# Tuning an antibody Fv against a MazG-like domain

This site on an NTP pyrophosphohydrolase MazG-like domain-containing protein posed a mixed chemical problem. Clustered carboxylates lay beside hydrophobic helix surfaces and a loop with exposed backbone, so a binder had to cover nonpolar surface without stranding charges or hydrogen-bonding groups. Every structure and outcome here was a prediction, with no measured affinity behind it.

Target: MTIKQAQQWVHEAWKKSPKQGISERDELLFLLEEIGEVARAIRILNGNKPGAKLEDELEKEFGDILLSLLTLANRYSIDLEKGFAKTKASVEARYVVGPK

Starting Fv: VH: QVQLPESGPRLVKPSETLSLTCSVSGESVINDNYAWTWIRQHPGKGLEWIGNIVFNGLTDYSPSLKTRLTISIDTSKNQFYLRLNSATAADTAVYYCARAKISAEGPFRYSYSMDVWGQGTTVTVSS VL: DIVMTQSPLSLPVTPGEPASISCRSSQSVRYKRRHDFLDWYLQKPGQSPQLLIYLASNRASGVPDRFSGSGSGTYFTLKISRVEAEDVGVYYCMQNFEFPFTFGQGTKVEIK

Predicted starting complex, target first:
């Protein structure tokens, strides 16, 4: 699945939601909360808890961050593939290939 | 003030269709902050959620009733309906319509709280 | 389906004293580490149910502050700090975490 395909999937899922009057501010707050869930999961890993399924939970938590980011980008009509291409190009421009 | 009177036949014969109407006043059924809900209460028993419908026609049904159940909405009359096919004596109950406030608690994660209830209508399924 | 179990099923009370009702779910009704999808309803004699508490601890509009909800995950409590005669009726917890939404069997509160 490409980022473009994921954005389209989220757009179609949003159209079928029971509530569509959610503000962009609230979508941003949801993204921040998902990031907080990952932060908390990492702190629990430092606690070494027997029987915990943290790896599966952590993978899903990163998926939830991506879902929230895709949703927010769709709300602002942002093409994330184009945006990441710009960032990638900027990073590549800072690195020297070969002896300098 | 929001009001949700239920109406329909009080006596239904076995194998026939139980049909109820909820007439909504003080709020539009196309408001996407709300789901429009049916709940029933059997004689001397607790509450049972039947299902809900939202502004875009999306429905959620109790699995135990799903094969016999249709919930629909008429935006021009500001009403929503319960249709339960093949009625049996086990369907005898007080039927409530309710407005459920929908709150988004995360991405694609919603809570529903029935903040307004109708007065209830008793339906008896009997020969 | 998530099974909701209330205790006690019958609660005779003396006006002016505190009362407490518990509700246990067969699985967690907590969304991540944020919200518990648990409501409390009161059905007074001869009336329709009314919402008291939503998301485990928030009082619905017009509900007196003697009512409070607490708990998380699988165990929840409704407390009445000082019972009044108008508080009689059947109290129900309900989960709205997943479909189908399910109610507890009810707790009948009555004056002894």
């Amino acid at each position: 699945m490409t980022i473009k395909q994921a954005q389209q999937w989220v757009h179609e899922a949003w159209k079928k939601s029971p509530k569509q009057g959610i503000s962009e501010r609230d979508e941003l707050l949801f993204l921040l909360e998902e990031i907080g869930e990952v932060a908390r999961a990492i702190r629990i890993l430092n606690g070494n808890k027997p029987g915990a399924k943290l790896e599966d939970e952590l993978e899903k938590e990163f998926g939830d961050i991506l879902l929230s980011l895709l949703t927010l980008a769709n709300r602002y009509s942002i093409d994330l593939e184009k945006g990441f291409a710009k960032t990638k190009a900027s990073v590549e421009a800072r690195y020297v290939v070969g002896p300098k | 003030q929001v009001q949700l009177p239920e109406s329909g036949p009080r006596l239904v014969k076995p194998s026939e269709t139980l049909s109820l109407t909820c007439s909504v006043s003080g709020e539009s059924v196309i408001n996407d902050n709300y789901a429009w809900t049916w709940i029933r209460q059997h004689p001397g028993k607790g509450l049972e959620w039947i299902g809900n419908i939202v502004f875009n026609g999306l429905t959620d049904y109790s699995p135990s009733l799903k094969t016999r159940l249709t919930i629909s909405i008429d935006t021009s009359k500001n009403q929503f309906y319960l249709r339960l096919n093949s009625a049996t004596a086990a369907d005898t109950a007080v039927y409530y319509c309710a407005r459920a406030k929908i709150s988004a608690e995360g991405p694609f994660r919603y809570s529903y709280s029935m903040d307004v209830w109708g007065q209830g209508t008793t339906v008896t399924v009997s020969s | 389906d998530i099974v909701m179990t209330q205790s006690p099923l019958s609660l005779p009370v003396t006006p002016g004293e505190p009362a407490s009702i518990s509700c246990r779910s067969s699985q967690s009704v907590r969304y991540k580490r944020r919200h518990d999808f648990l409501d409390w309803y009161l059905q007074k004699p001869g009336q329709s149910p009314q919402l008291l508490i939503y998301l485990a601890s928030n009082r619905a509009s017009g509900v007196p502050d003697r009512f409070s909800g607490s708990g998380s995950g699988t165990y929840f409590t409704l407390k009445i700090s000082r019972v009044e005669a108008e508080d009689v009726g059947v109290y129900y917890c309900m989960q709205n975490f997943e479909f189908p939404f399910t109610f507890g069997q009810g707790t009948k509160v009555e004056i002894k």

H: and L: mark the antibody's heavy and light chains, each numbered sequentially; unprefixed residues belong to the target. Each mutant was built on and compared with the template, the best design so far. Changes were carried forward only where stated.

## H:V54T, H:L58I, H:G106E, L:R33I

In CDR-H2, H:V54 and H:L58 rested on P18. H:G106 in CDR-H3 grazed F30, and L:R33 in CDR-L1 paired with E37 and E57. The modelled interaction became much weaker. H:E106 brought negative charge near E34 and D64, while L:I33 gave up the salt bridges. Both plausibly hurt on this acidic surface.

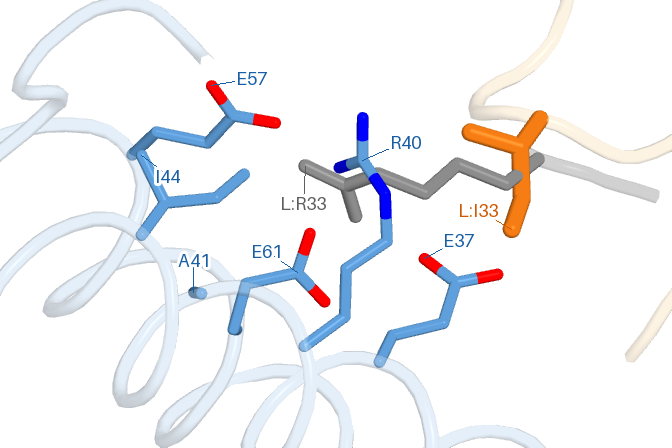
L:R33I near E37, R40 and E57, with the old side chain gray, the new one orange and target residues blue. Dashes in these pictures mark polar contacts in a single prediction; the discussion ignores those that don't recur across predictions.

## H:G106R

This single change replaced the glycine that skimmed F30. Predicted binding stayed about level. The arginine lay against F30 and formed salt bridges with E33 and E34, but L:K32 lost its packing on E37, perhaps offsetting the gain.

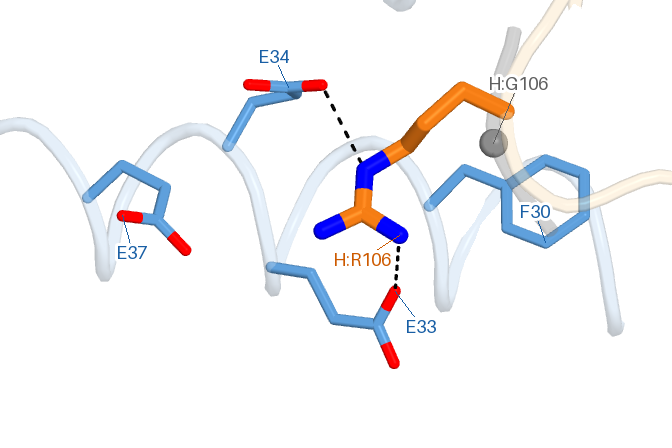
H:G106R beside F30, E33 and E34.

## H:Y110R

H:Y110 in CDR-H3 hydrogen-bonded to S17 and covered P18 and K19. Arginine weakened the modelled interaction. It kept none of those contacts and made only a hydrogen bond to the K19 backbone, suggesting that a ring suited this loop better than a flexible cation.

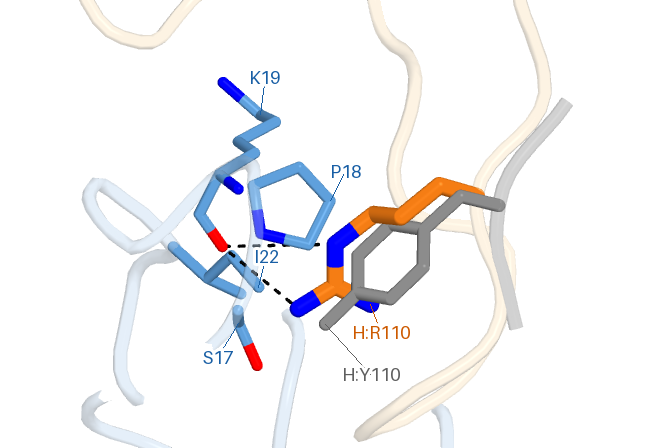
H:Y110R beside S17, P18 and K19.

## H:L58I, H:A104I, L:K32Y, L:R33F

H:L58 touched P18, and H:A104 in CDR-H3 touched I22 and F30. L:K32 paired with E34, E61 and D64, and L:R33 with E37 and E57. The mutant came out weaker in the model. H:I104 reached W14 and both new rings found packing, but that apparently did not repay the lost salt bridges.

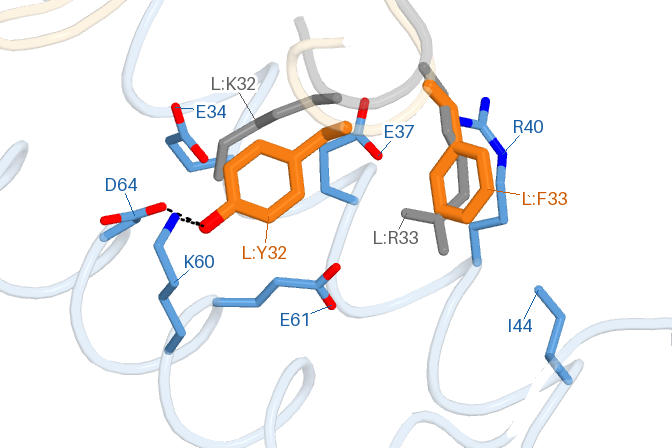
L:K32Y and L:R33F near E37, R40, I44 and D64.

## H:F55L, H:L58I, H:G106K, L:R34K

H:F55 lay on Q20, H:L58 on P18 and H:G106 just against F30, while L:R34 bridged E33, E34 and E37. Predicted binding fell sharply. Although H:K106 paired with D64, H:L55 made no lasting contact, H:I58 shifted to K16 and L:K34 missed E37. The smaller aliphatic group and lone ammonium may have covered less than the ring and guanidinium.

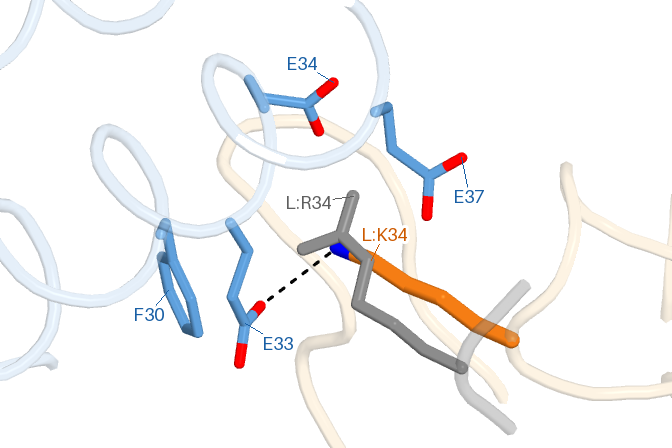
L:R34K beside E33, E34 and E37.

## H:V54D, H:L58N, H:E105K, H:Y110F

H:V54 and H:L58 both met P18, H:E105 brushed F30 and E33, and H:Y110 bonded to S17 while covering P18 and K19. The modelled interaction grew stronger, and this mutant became the template.

H:D54 stayed on P18, H:N58 bonded to the K16 backbone, and neighbouring H:N56 gained a bond to the K15 backbone. H:F110 lost the S17 bond but reached I22. H:K105 made little contact, though reversing a charge near E33 may have helped. No single change could be credited.

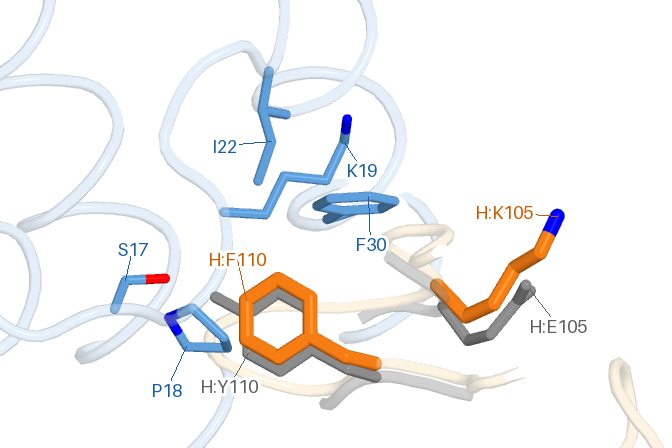
H:Y110F and H:E105K with P18, K19, I22 and F30.

## H:N56K, H:G106F, H:F110Y, L:F99P

H:N56 held the backbone of K15 and S17, H:G106 grazed F30, and H:F110 covered P18, K19 and I22. L:F99 in CDR-L3 had no regular target contact. The result was a far weaker modelled interaction. H:F106 found F30 and E34, but H:K56 lost the backbone bonds and H:F55 lost its packing, so the grip on the target loop probably loosened.

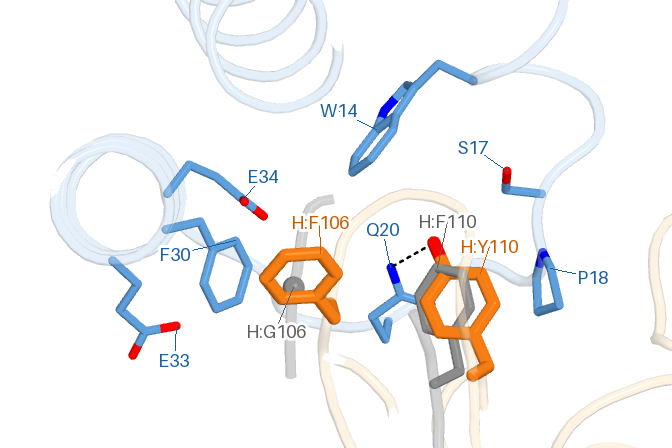
H:F110Y and H:G106F with S17, P18, F30 and E34.

## H:I102F, H:G106S, H:F108Y, L:R34Q

In CDR-H3, H:I102 sat on P18 and K19, H:G106 skimmed F30, and H:F108 nestled among V10, A13, W14 and L67. L:R34 paired with E33. Computed binding weakened greatly, and no reliable pose emerged. A hydroxyl in the nonpolar pocket was one possible cause.

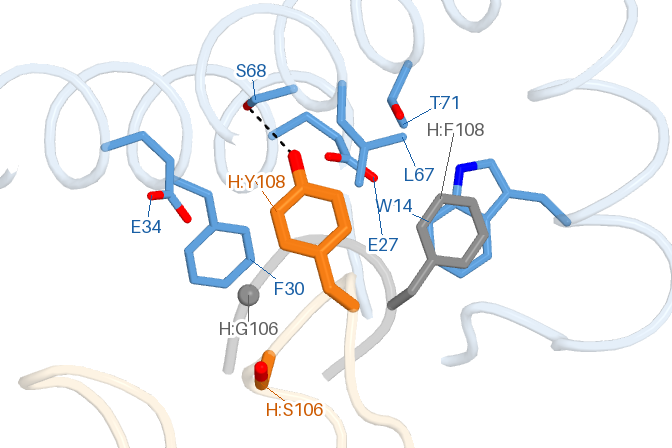
H:F108Y and H:G106S near W14, F30 and L67.

## H:A104T, H:G106L, H:F108L, H:F110I

H:A104 touched I22 and F30, and H:G106 brushed F30. H:F108 filled its pocket, while H:F110 covered P18, K19 and I22. This combination was predicted to bind much more weakly, with no trustworthy placement. Removing both rings may have cost too much packing.

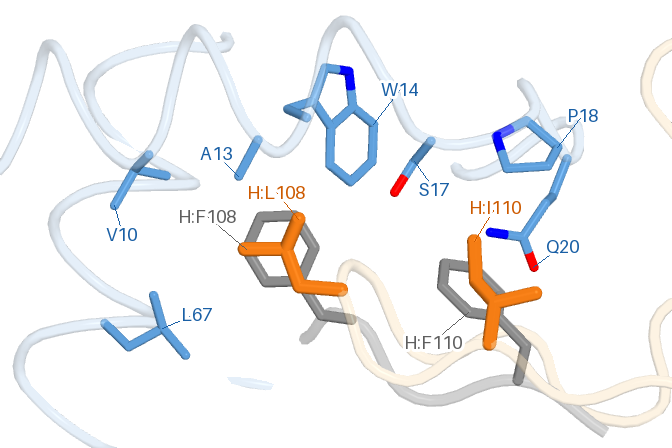
H:F108L and H:F110I near A13, W14, P18 and L67.

## H:G106R

The glycine beside F30 was again changed alone, now in the template carrying H:D54, H:N58, H:K105 and H:F110. The modelled interaction strengthened, and the arginine was kept. It packed and formed salt bridges with E33 and E34, a likely source of the gain. Similar bridges had earlier brought no benefit, so the background mattered in a way the contacts did not clearly explain.

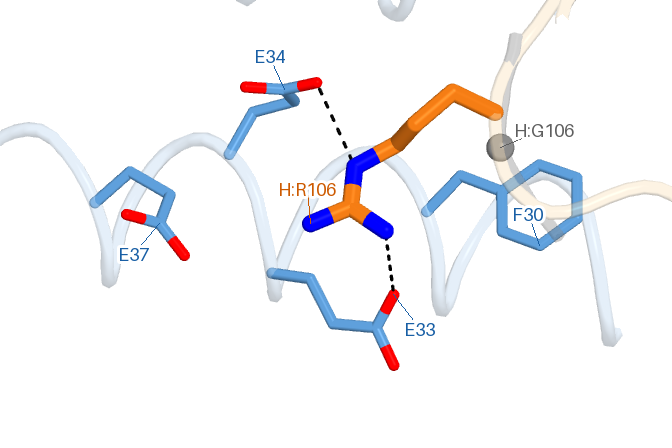
H:G106R beside F30, E33 and E34.

## H:D54F, H:F55Y, H:F108Y, L:R34K

H:D54 met P18, H:F55 covered P18 and Q20, H:F108 occupied its pocket and L:R34 lay against E33. A large drop in predicted binding followed, leaving the pose uncertain. Crowding at P18 or a buried hydroxyl on H:Y108 could have been responsible.

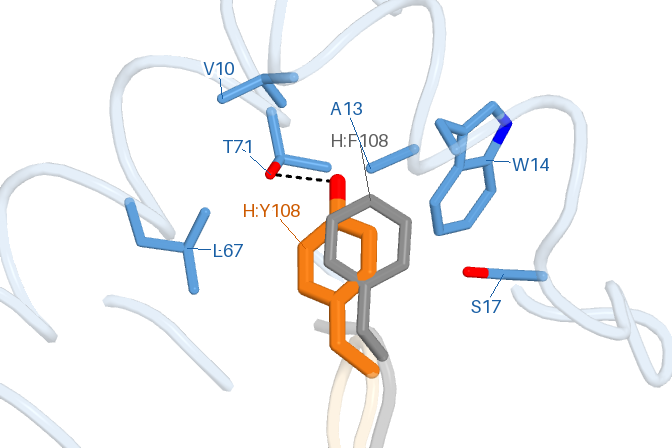
H:F108Y among V10, A13, W14 and L67.

## H:S103E

H:S103 in CDR-H3 had no persistent contact with the target. The modelled interaction was essentially unchanged. Glutamate made no such contact either, which probably explained why its charge was tolerated.

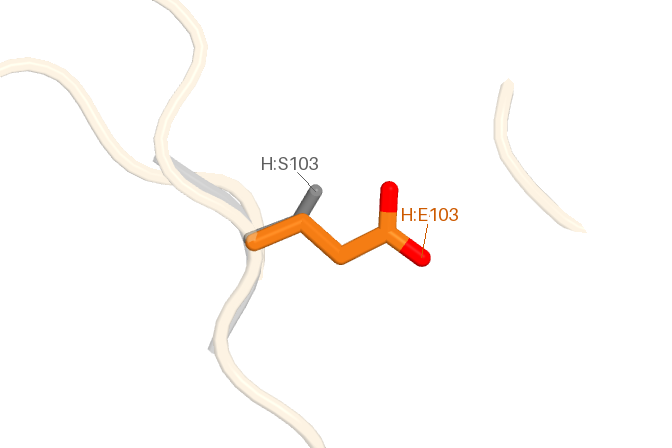
H:S103E, with no target residue close enough to draw.

## H:D60N, H:R106F, H:M114I, L:V29L

H:R106 paired with E33 and E34, whereas H:D60 (CDR-H2), H:M114 (CDR-H3) and L:V29 (CDR-L1) made no steady contact. The model gave a stronger interaction, making this the new template.

H:F106 traded the salt bridges for packing across F30, E34, D64 and S68, and broader coverage may have outweighed charge pairing. The other three stayed off the target but could have acted indirectly. H:F106 had also appeared in a much weaker mutant, so it was no guarantee.

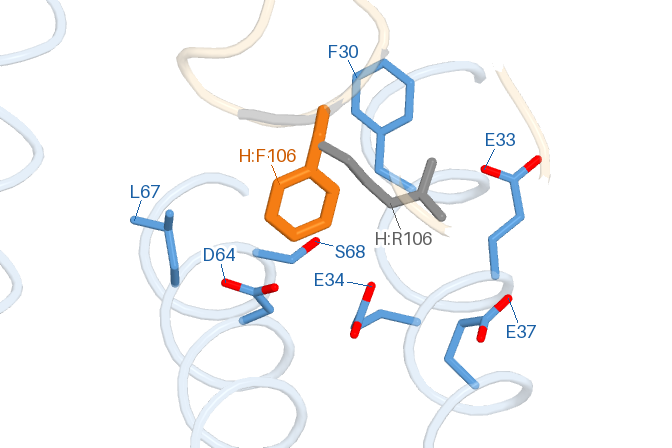
H:R106F among F30, E34, D64 and S68.

## H:D32E, H:A104D, H:F108L, L:R34F

H:D32 in CDR-H1 bonded to the backbone of Q20 and G21, and H:A104 touched I22 and F30. H:F108 filled its pocket, and L:R34 bridged E33 and E37. Binding was far weaker in the prediction. H:E32 lost G21, H:L108 lost V10 and L67, and L:F34 could form no salt bridges. H:D104 paired with K19 but placed a charge against hydrophobic residues, probably another cost.

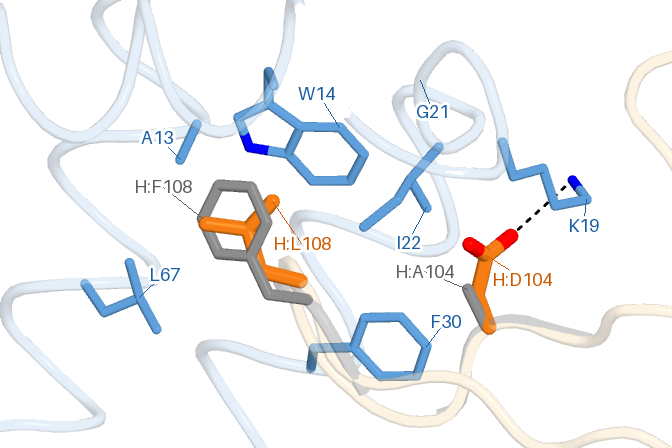
H:F108L and H:A104D with W14, K19, I22 and F30.

## H:N33Y, H:D54H, H:K105L, H:F110Y

H:N33 in CDR-H1 hydrogen-bonded to K19, H:D54 met P18, H:K105 grazed F30, and H:F110 covered P18 and K19. The modelled interaction weakened substantially. H:Y110 regained the S17 bond, but H:Y33 hardly reached K19, H:N56 lost K15 and H:I102 lost P18. Bulkier neighbours may have disturbed the fit around the loop.

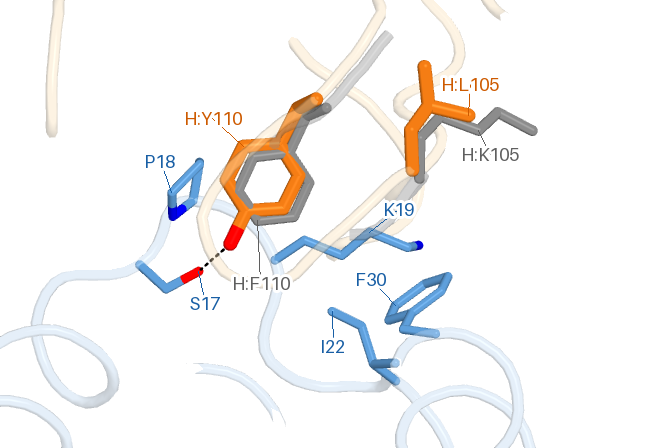
H:F110Y and H:K105L with S17, P18, K19 and F30.

## H:D54T, H:F55I, H:F106Y, H:Y112N

H:D54 and H:F55 lay on P18, the latter also on Q20. H:F106 spanned F30, E34, D64 and S68, and H:Y112 in CDR-H3 brushed P18. Predicted binding dropped steeply. With no dependable pose the cause stayed open, although two rings near P18 had been removed.

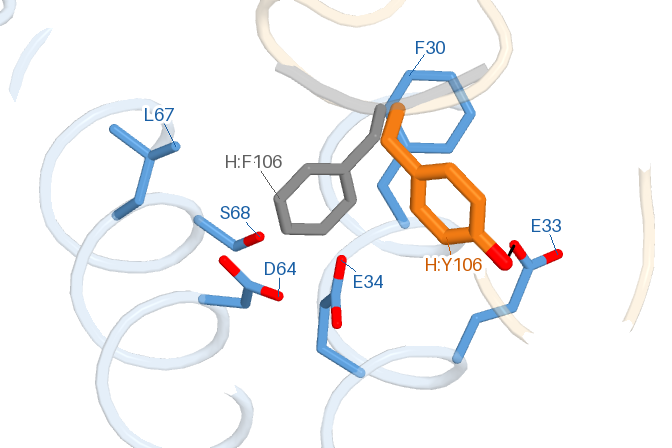
H:F106Y near F30, E34, D64 and S68.

## H:K105R, H:F106W, H:F108Y, H:F110I

H:K105 skimmed F30, H:F106 and H:F108 packed against the helices, and H:F110 covered the loop. The computed interaction was much weaker, and the Fv could not be placed with confidence. Enlarging two rings while removing another may have spoiled the fit of CDR-H3.

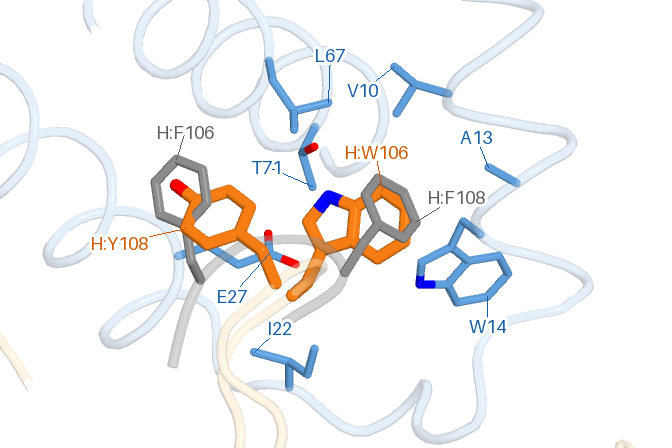
H:F106W and H:F108Y, laid onto the template's pose, near W14, I22 and L67.

## H:D32Q, H:D54T, H:K105Y, L:R33H

H:D32 packed on K19 and bonded to the Q20 and G21 backbone. H:D54 met P18, H:K105 grazed F30, and L:R33 lay against the like-charged R40. The modelled interaction got weaker. H:Q32 kept the backbone bonds and L:H33 bonded to E37 and R40, but H:F106 lost F30 and L:R34 lost E33. Those indirect losses may have outweighed the gains.

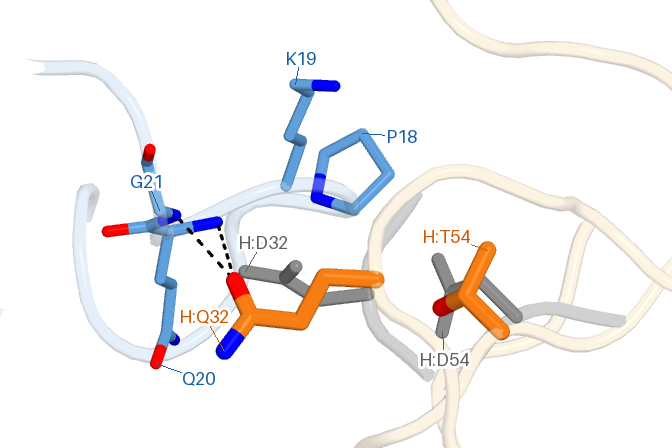
H:D32Q and H:D54T beside P18, K19, Q20 and G21.

## What the predictions favored

The best design was the template that gained H:D60N, H:R106F, H:M114I and L:V29L while retaining H:V54D, H:L58N, H:E105K and H:Y110F. Its modelled interaction was far stronger than the starting one, and its interface was confidently predicted.

Final Fv: VH: QVQLPESGPRLVKPSETLSLTCSVSGESVINDNYAWTWIRQHPGKGLEWIGNIDFNGNTNYSPSLKTRLTISIDTSKNQFYLRLNSATAADTAVYYCARAKISAKFPFRFSYSIDVWGQGTTVTVSS VL: DIVMTQSPLSLPVTPGEPASISCRSSQSLRYKRRHDFLDWYLQKPGQSPQLLIYLASNRASGVPDRFSGSGSGTYFTLKISRVEAEDVGVYYCMQNFEFPFTFGQGTKVEIK

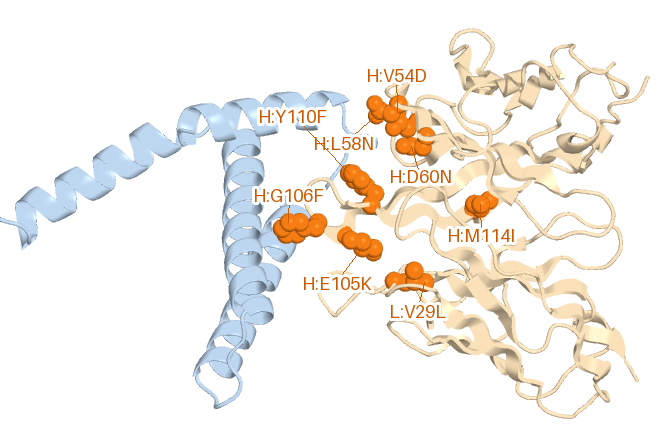
The whole complex, with the target pale blue, the binder pale orange and side chains differing from the start as orange spheres.

On the helices, the predictions favored compact hydrophobic groups: H:F108 among V10, A13, W14 and L67, H:A104 against I22 and F30, and H:P107 against F30 and L67. Every mutant altering H:F108 was much weaker in the model, though none altered it alone. At H:106, arginine helped in one background and phenylalanine featured in the best design.

Along K15 to G21, they favored short polar side chains, with H:D32, H:N56 and H:N58 bonding to backbone and H:N33 to K19. Around these, H:F55, H:I102 and H:F110 covered P18. At the acidic patch, they favored cations, with L:K32 facing E34 and D64 and L:R34 facing E33 and E37.

They disfavored arginine at H:110 and, less certainly because the changes came in groups, acids at H:104 or H:106, added hydroxyls on the CDR-H3 rings, and loss of the CDR-L1 positive charges.